Researcher: The binder covers a mostly helical surface of a sel1 repeat family protein from an unclassified Acinetobacter, where small nonpolar patches lie among charged side chains.

The target sequence is: MNFRLYFLPLVIVFFLSSCSSSSSEPLILSEQQEKNILNEYKGLLEKKKYEKAYKKLLTLENVNNISSYAKNELGNFYENGIYVDKNLDSALKYYAEAGNENYIPAIYNVGRVRLEQGYYTEAASIFKEIENRFLS

The starting nanobody is: QVQLVESGGGLVQPGGRLRLSCAASGFNFYIFDLQWYRQSPGTERELVAAIDFIRNSTDYGDSVKGRFTISRDNAKTTVYLEMNSLKPEDTATYYCSASNKKELYWGRGTQVTVSS

Backbone model:
């Protein structure tokens, strides 16, 4: 295993030189642009266009107002092997990223993956912790 | 309130053993990676050991590999460092940490002193 360095995260604002023919970086979307993109994604799912849906999600995972939803959806693709091979490690990675943004459904999904892996005590603890948040 | 509370430090002779514990609360422990760092006066804090949440994969600093073992107990929300074959150069304040891509939490540290 490789040695990993763990430091305080540095937020580096890095301006790429404008070498591309158009603005390619995702920015903060308007409420209407967000709604249109999510409807397009959901339409792709309804038509079972899973490759296009997956690739759409990849473009959305760094868009602040929809990032958690997109990451949680990517987790579901890997958990269930939709277009991609089933991979619970990748599912956990995406659910954890969404959960780190305080997207509670993704933390619940971590619990479901642990249940599938046979970690029943851990899964139960996760579910109970989420339940306690709602009862607060 | 996020809390990481280290315990188990102390004075030990060269060749001795210690077990450090770090009790965690106030965050989603199950989806954080965990680490032990150490720092001696006049030096930068250095990574000692790490364990991830996905598969409990471990990594160690070169100077402690084979002598120290990190483990985690998700049910007790506690991370451990088993330290064997301790040397004077292991003398430091040991810090527990928990991290994800955006957040890094630190404990207050526990002193380990290895001297004859």
């Amino acid at each position: 295993m490789n040695f990993r360095l763990y430091f305080l995260p540095l937020v580096i604002v890095f301006f790429l030189s404008s070498c591309s023919s158009s603005s390619s970086e995702p920015l903060i979307l308007s409420e209407q642009q967000e709604k249109n993109i999510l409807n397009e994604y959901k339409g792709l799912l309804e038509k079972k266009k899973y490759e296009k849906a997956y690739k759409k999600l990849l473009t959305l995972e760094n868009v602040n107002n929809i990032s958690s939803y997109a990451k949680n959806e990517l987790g579901n693709f890997y958990e269930n092997g939709i277009y991609v091979d089933k991979n619970l490690d990748s599912a956990l990675k995406y659910y954890a990223e969404a959960g780190n943004e305080n997207y509670i459904p993704a933390i619940y999904n971590v619990g479901r993956v642990r249940l599938e892996q046979g970690y029943y005590t851990e899964a139960a603890s996760i579910f109970k912790e989420i339940e306690n948040r709602f009862l607060s | 309130q996020v809390q990481l509370v280290e315990s188990g430090g102390g004075l030990v002779q060269p060749g001795g053993r210690l077990r450090l514990s770090c009790a965690a609360s106030g965050f989603n422990f199950y989806i954080f990676d965990l680490q032990w760092y150490r720092q001696s006066p006049g030096t930068e804090r250095e990574l000692v050991a790490a364990i991830d949440f996905i598969r409990n994969s471990t990594d160690y600093g070169d100077s402690v590999k084979g002598r120290f073992t990190i483990s985690r107990d998700n049910a007790k929300t506690t991370v451990y460092l088993e330290m064997n074959s301790l040397k004077p150069e292991d003398t430091a304040t040991y810090y527990c940490s928990a991290s994800n891509k955006k957040e890094l939490y630190w404990g207050r540290g526990t002193q380990v002193t290895v001297s004859s």

Numbering runs sequentially along each chain, with no antibody scheme. What do the answers rest on?

Modeller: Every structure and outcome here is computed, and none is measured in a lab.

Researcher: Take I54→H in the binder's CDR2. The isoleucine packs against target D89 and K93, and its backbone hydrogen-bonds to target R114. Is the variant predicted to bind more tightly than the starting design?

Modeller: No, much less tightly, and no reliable pose emerges. A flat, polar ring may fit poorly against the carbon portions of those charged side chains.

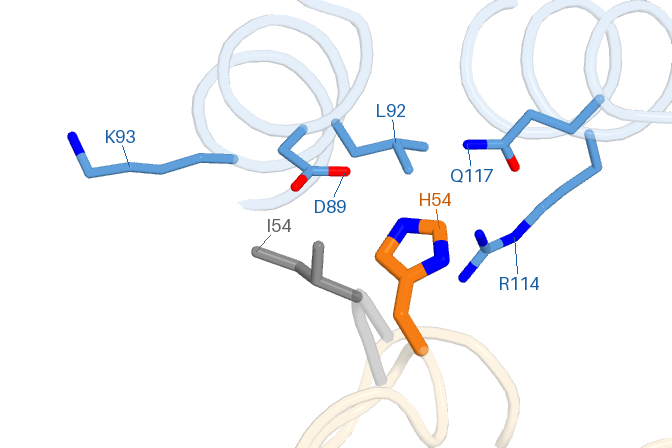
I54→H laid onto the earlier pose near target D89, K93 and R114, with the old side chain gray, the new one orange and target residues blue. Here and below, any dashes link polar atoms that lie close in one sampled model; only those that persist from model to model count as bonds in the text.

Researcher: How do Y30→S and R55→V together affect affinity? Y30 in CDR1 rests on target I126, while R55 in CDR2 packs against target D89 and forms a salt bridge with it.

Modeller: Predicted affinity falls sharply, leaving the placement uncertain. An aromatic contact and a charge pair are removed at once, so neither can be singled out.

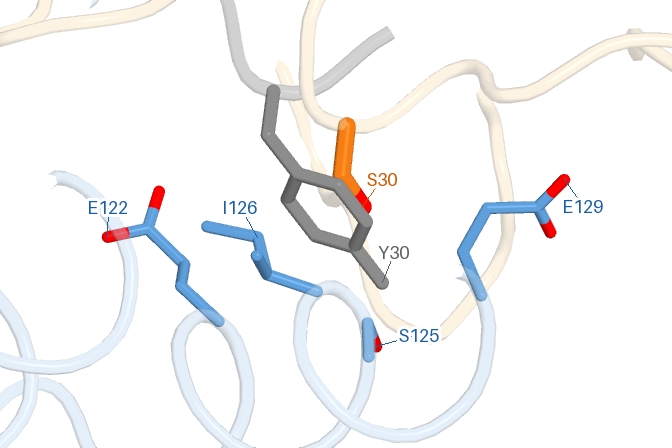
Y30→S beside target E122, I126 and E129.

Researcher: Should we expect improvement from I54→R, replacing the isoleucine that lies against target D89 and K93?

Modeller: No, expect a steep decline, with no dependable pose. Arginine could in principle pair with D89, but it is long and brings positive charge near target K93 and R114.

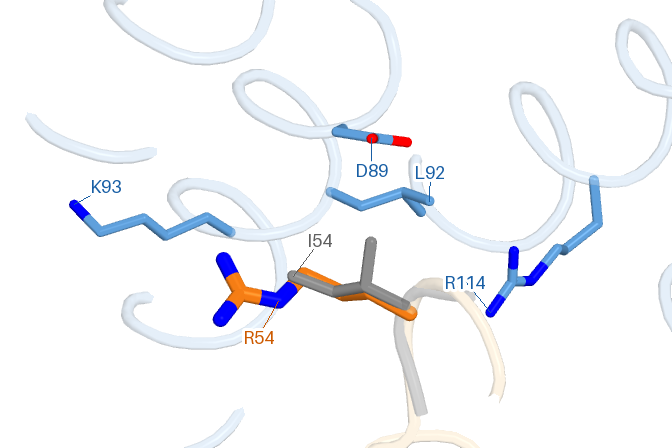
I54→R laid onto the earlier pose among target D89, L92, K93 and R114.

Researcher: Would you keep I54→A, which leaves only a methyl group for that same packing?

Modeller: Drop it. Modelled binding suffers badly and the pose is unresolved. Alanine retains the backbone that bonds to target R114, which suggests the side chain's bulk matters too.

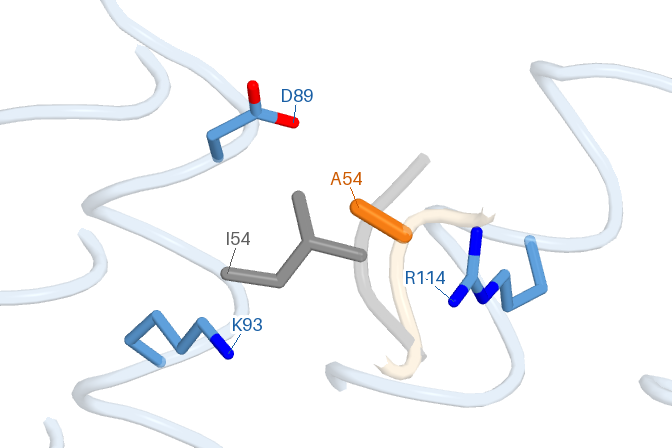
I54→A near target D89, K93 and R114.

Researcher: What does I54→K do to binding strength, with lysine taking over the contact with target D89 and K93?

Modeller: Predicted strength drops greatly, without a trustworthy pose. Lysine has a carbon stretch, but its flexibility and charged tip probably make it a poor substitute for a compact hydrophobe.

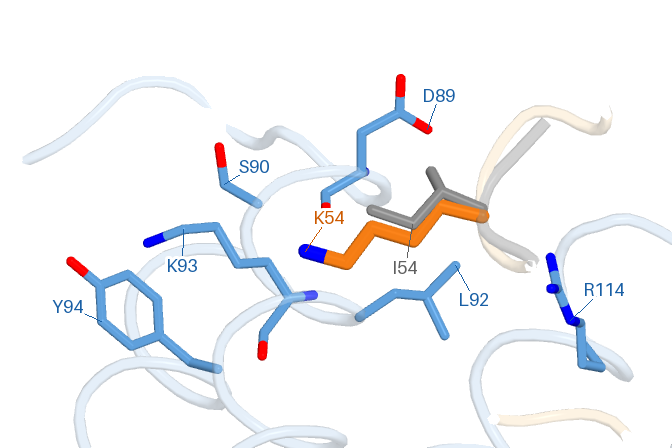
I54→K laid onto the earlier pose near target D89, K93 and R114.

Researcher: Is L104→G favourable? This CDR3 leucine has no consistent contact with the target.

Modeller: No, it is predicted to be strongly unfavourable, and the binder finds no convincing placement. The contacts don't explain that, though glycine may loosen the loop.

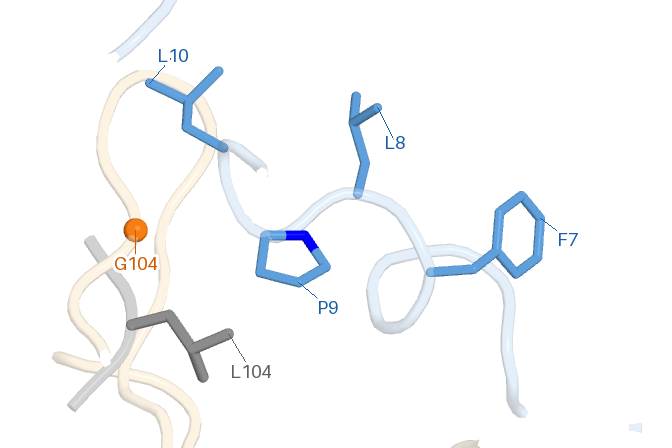
L104→G with target F7, L8, P9 and L10.

Researcher: Does I54→N, a similar-sized replacement against target D89 and K93, give tighter predicted binding?

Modeller: No, far weaker, again with an uncertain pose. Size alone appears insufficient, as a polar amide cannot supply the same nonpolar packing.

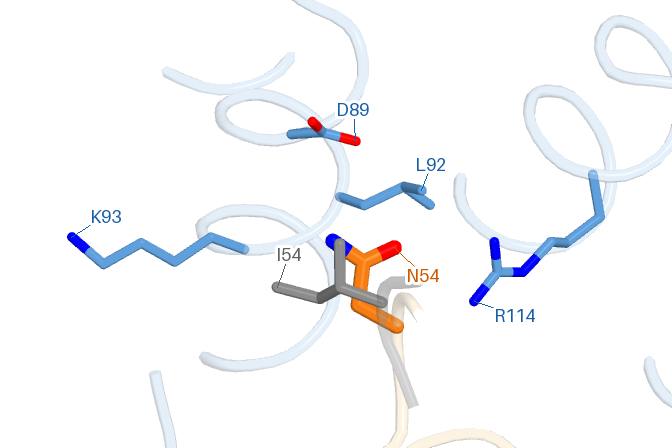
I54→N among target D89, L92, K93 and R114.

Researcher: What is the effect on affinity of F27→K in CDR1? The phenylalanine only grazes target E129.

Modeller: Computed affinity shows no discernible change. The pose shifts, K27 packs against target R133, and binder N28 gains a backbone hydrogen bond with target E129. These contacts bring no evident net benefit, so the starting sequence remains the working design.

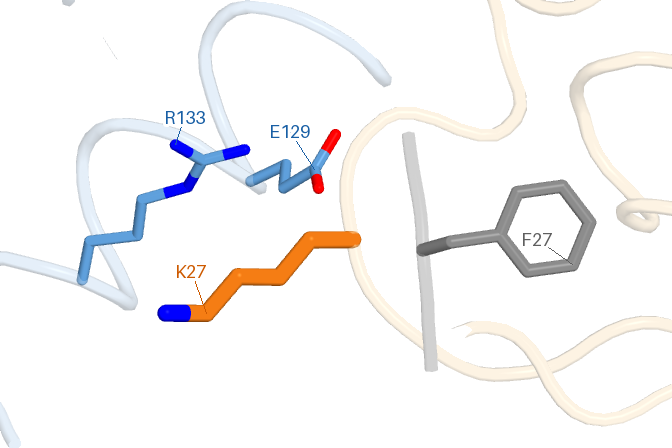
F27→K beside target E129 and R133.

Researcher: If Y30→N replaces the binder's ring on target I126, should we expect a gain?

Modeller: No, expect a large loss and no credible pose. Like serine earlier, asparagine is small and polar, so it probably cannot cover that isoleucine. This time the position is changed alone.

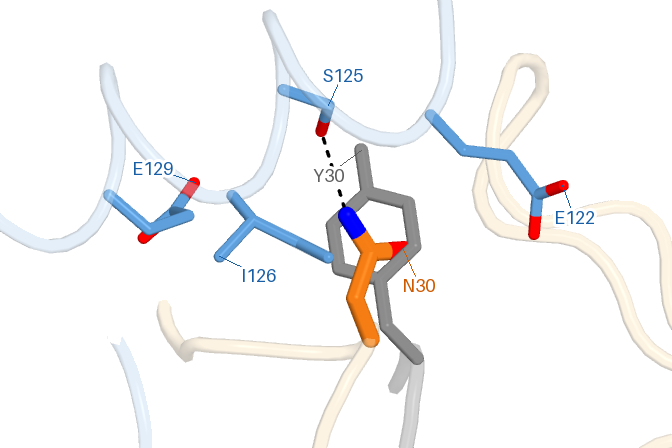
Y30→N near target E122, I126 and E129.

Researcher: Would you keep L47→Y with N100→E? Framework L47 makes no lasting target contact. The binder's N100, in CDR3, packs against and hydrogen-bonds to the target's own N100.

Modeller: Drop the pair. Predicted binding is much poorer, with no settled pose. Glutamate may be repelled by target E97, or tyrosine may disturb the framework, but their effects cannot be separated.

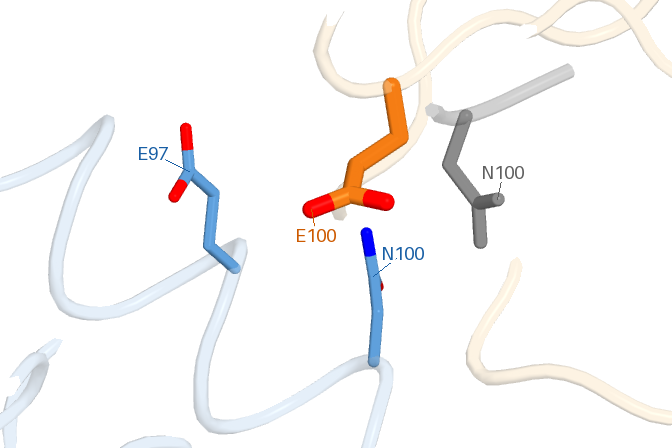
Binder N100→E near target E97 and N100.

Researcher: How does L104→T affect binding strength? This is again the CDR3 leucine without a stable target contact.

Modeller: Predicted strength increases, and this becomes the working design. Threonine makes no stable contact either, so the cause is unclear. Its branched side chain may support a useful loop shape where glycine allows too much freedom.

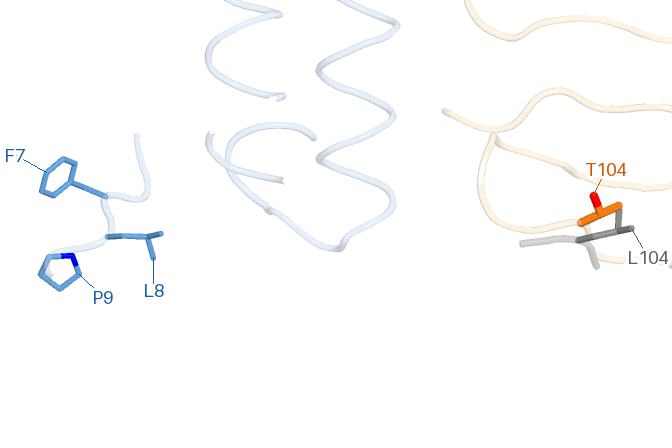
L104→T with target F7, L8 and P9.

Researcher: Is I31→L in CDR1 a favourable substitution? The isoleucine sits against target A96, G99, N100 and V110.

Modeller: Yes, the prediction is favourable, and it carries forward. Leucine touches the same residues. Binder Y30 gains a hydrogen bond to target E129, while binder N100 loses its contacts with target N100. Moving the branch farther from the backbone may seat the loop better on this patch.

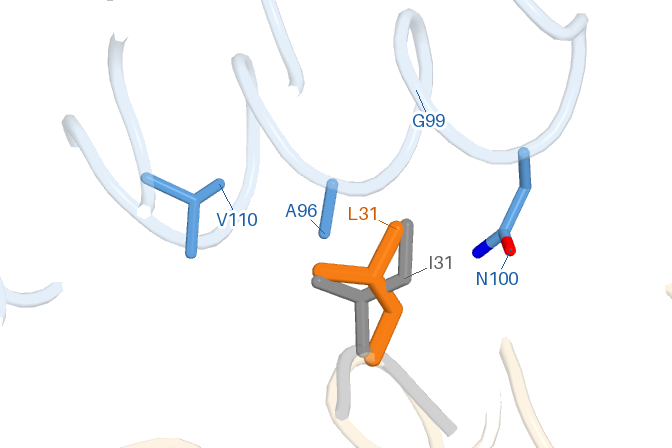
I31→L against target A96, G99, N100 and V110.

Researcher: Now N28→R with F32→W, both in CDR1. In the working design, N28 hydrogen-bonds to target R133 and the backbone of target G99, and F32 just brushes target N100. Is tighter binding predicted?

Modeller: Yes, tighter, and both join the working design. R28 keeps the G99 bond, hydrogen-bonds to target N102, packs on target I107 and forms a salt bridge with target E129, although it lies near the like charge of R133. W32 packs against and hydrogen-bonds to target N100.

Elsewhere, binder K101 gains a salt bridge to target E61, binder Y30 loses packing on target I107 and E129, and framework N74 loses its hydrogen bond to target E122. Arginine's reach and tryptophan's larger ring with its NH donor both plausibly help, but the credit belongs to the pair.

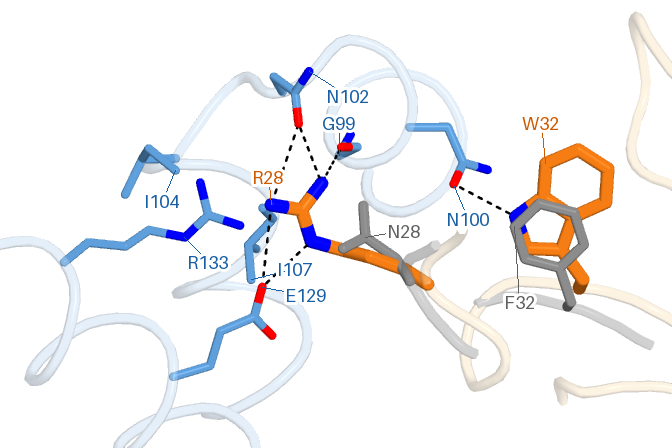
N28→R and F32→W with target G99, N100, N102, I107, E129 and R133.

Researcher: What does I54→V do to affinity? The isoleucine now packs on target L92 as well as D89 and K93, with its backbone still bonded to target R114.

Modeller: Predicted affinity is about the same, so the working design keeps isoleucine. Valine holds the D89, K93 and R114 contacts but misses L92, and binder K101 loses its bridge to target E61. Of the replacements here, only valine shares isoleucine's branched, nonpolar character, which likely explains the tolerance, although its background differs from theirs.

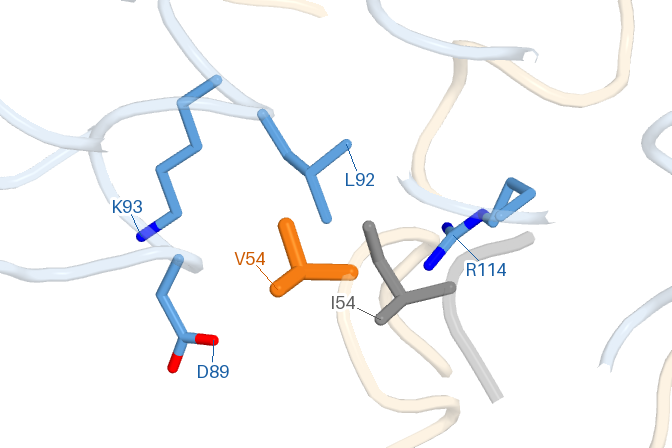
I54→V among target D89, L92, K93 and R114.

Researcher: Should we expect improvement from R28→V with F53→Y? R28 contacts target G99, N102, I107 and E129, close to R133. F53 in CDR2 packs on target A96 and hydrogen-bonds through its backbone to target R114.

Modeller: No, expect a severe decline, with no well-defined pose. Valine cannot reproduce arginine's polar contacts, and tyrosine's hydroxyl may be awkward near A96. Either or both could be responsible.

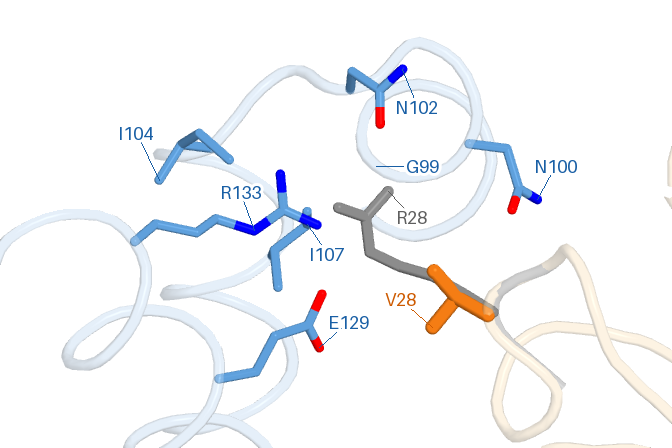
R28→V laid onto the earlier pose near target G99, N102, I107, E129 and R133.

Researcher: Would you keep R55→L? This binder arginine packs against target D89 and pairs with its charge.

Modeller: Drop it. Computed binding is far weaker and the placement unreliable. Leucine can pack but cannot form a salt bridge, so the charge pair appears important. That also fits the earlier variant containing valine here.

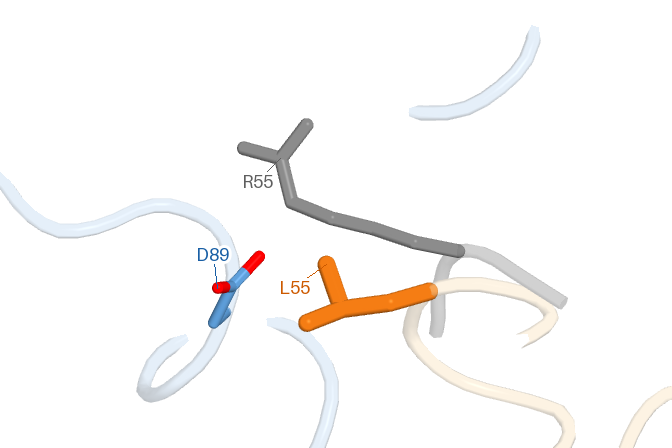
R55→L beside target D89.

Researcher: Which design comes out best overall?

Modeller: The one carrying N28→R, I31→L, F32→W and L104→T. It is predicted to bind far better than the start, with moderate confidence in its interface.

Its sequence is: QVQLVESGGGLVQPGGRLRLSCAASGFRFYLWDLQWYRQSPGTERELVAAIDFIRNSTDYGDSVKGRFTISRDNAKTTVYLEMNSLKPEDTATYYCSASNKKETYWGRGTQVTVSS

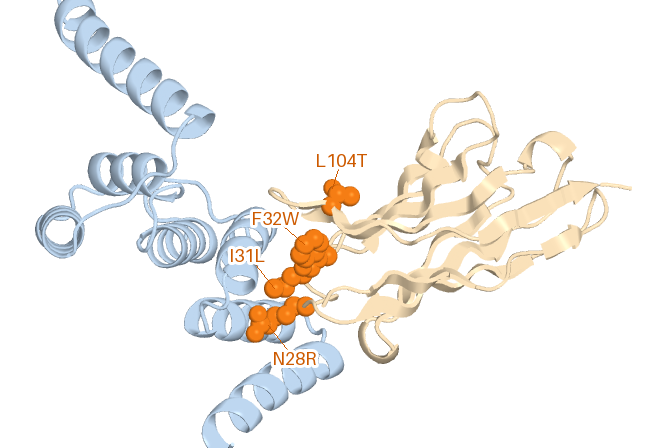
The final complex, with the target pale blue, the binder pale orange and side chains that differ from the start as orange spheres.

Researcher: What does this target want from a binder?

Modeller: The predictions favour an interface carried largely by CDR1 and CDR2. In CDR1, they favour an aromatic ring at 30 over target I126 and leucine at 31 on the patch around target A96 and V110. R28 reaching target E129 and W32 meeting target N100 are favoured as a pair.

In CDR2, they favour isoleucine or valine at 54 and arginine at 55 for target D89, with the backbones of 53 and 54 bonded to target R114. In CDR3, threonine is preferred at 104. Binder K101 and K102 pair with target E61 and E101 respectively, though neither lysine is varied.

The predictions argue against tiny, polar or positively charged side chains at 54, small polar ones at 30, nonpolar replacements at 55 and glycine at 104.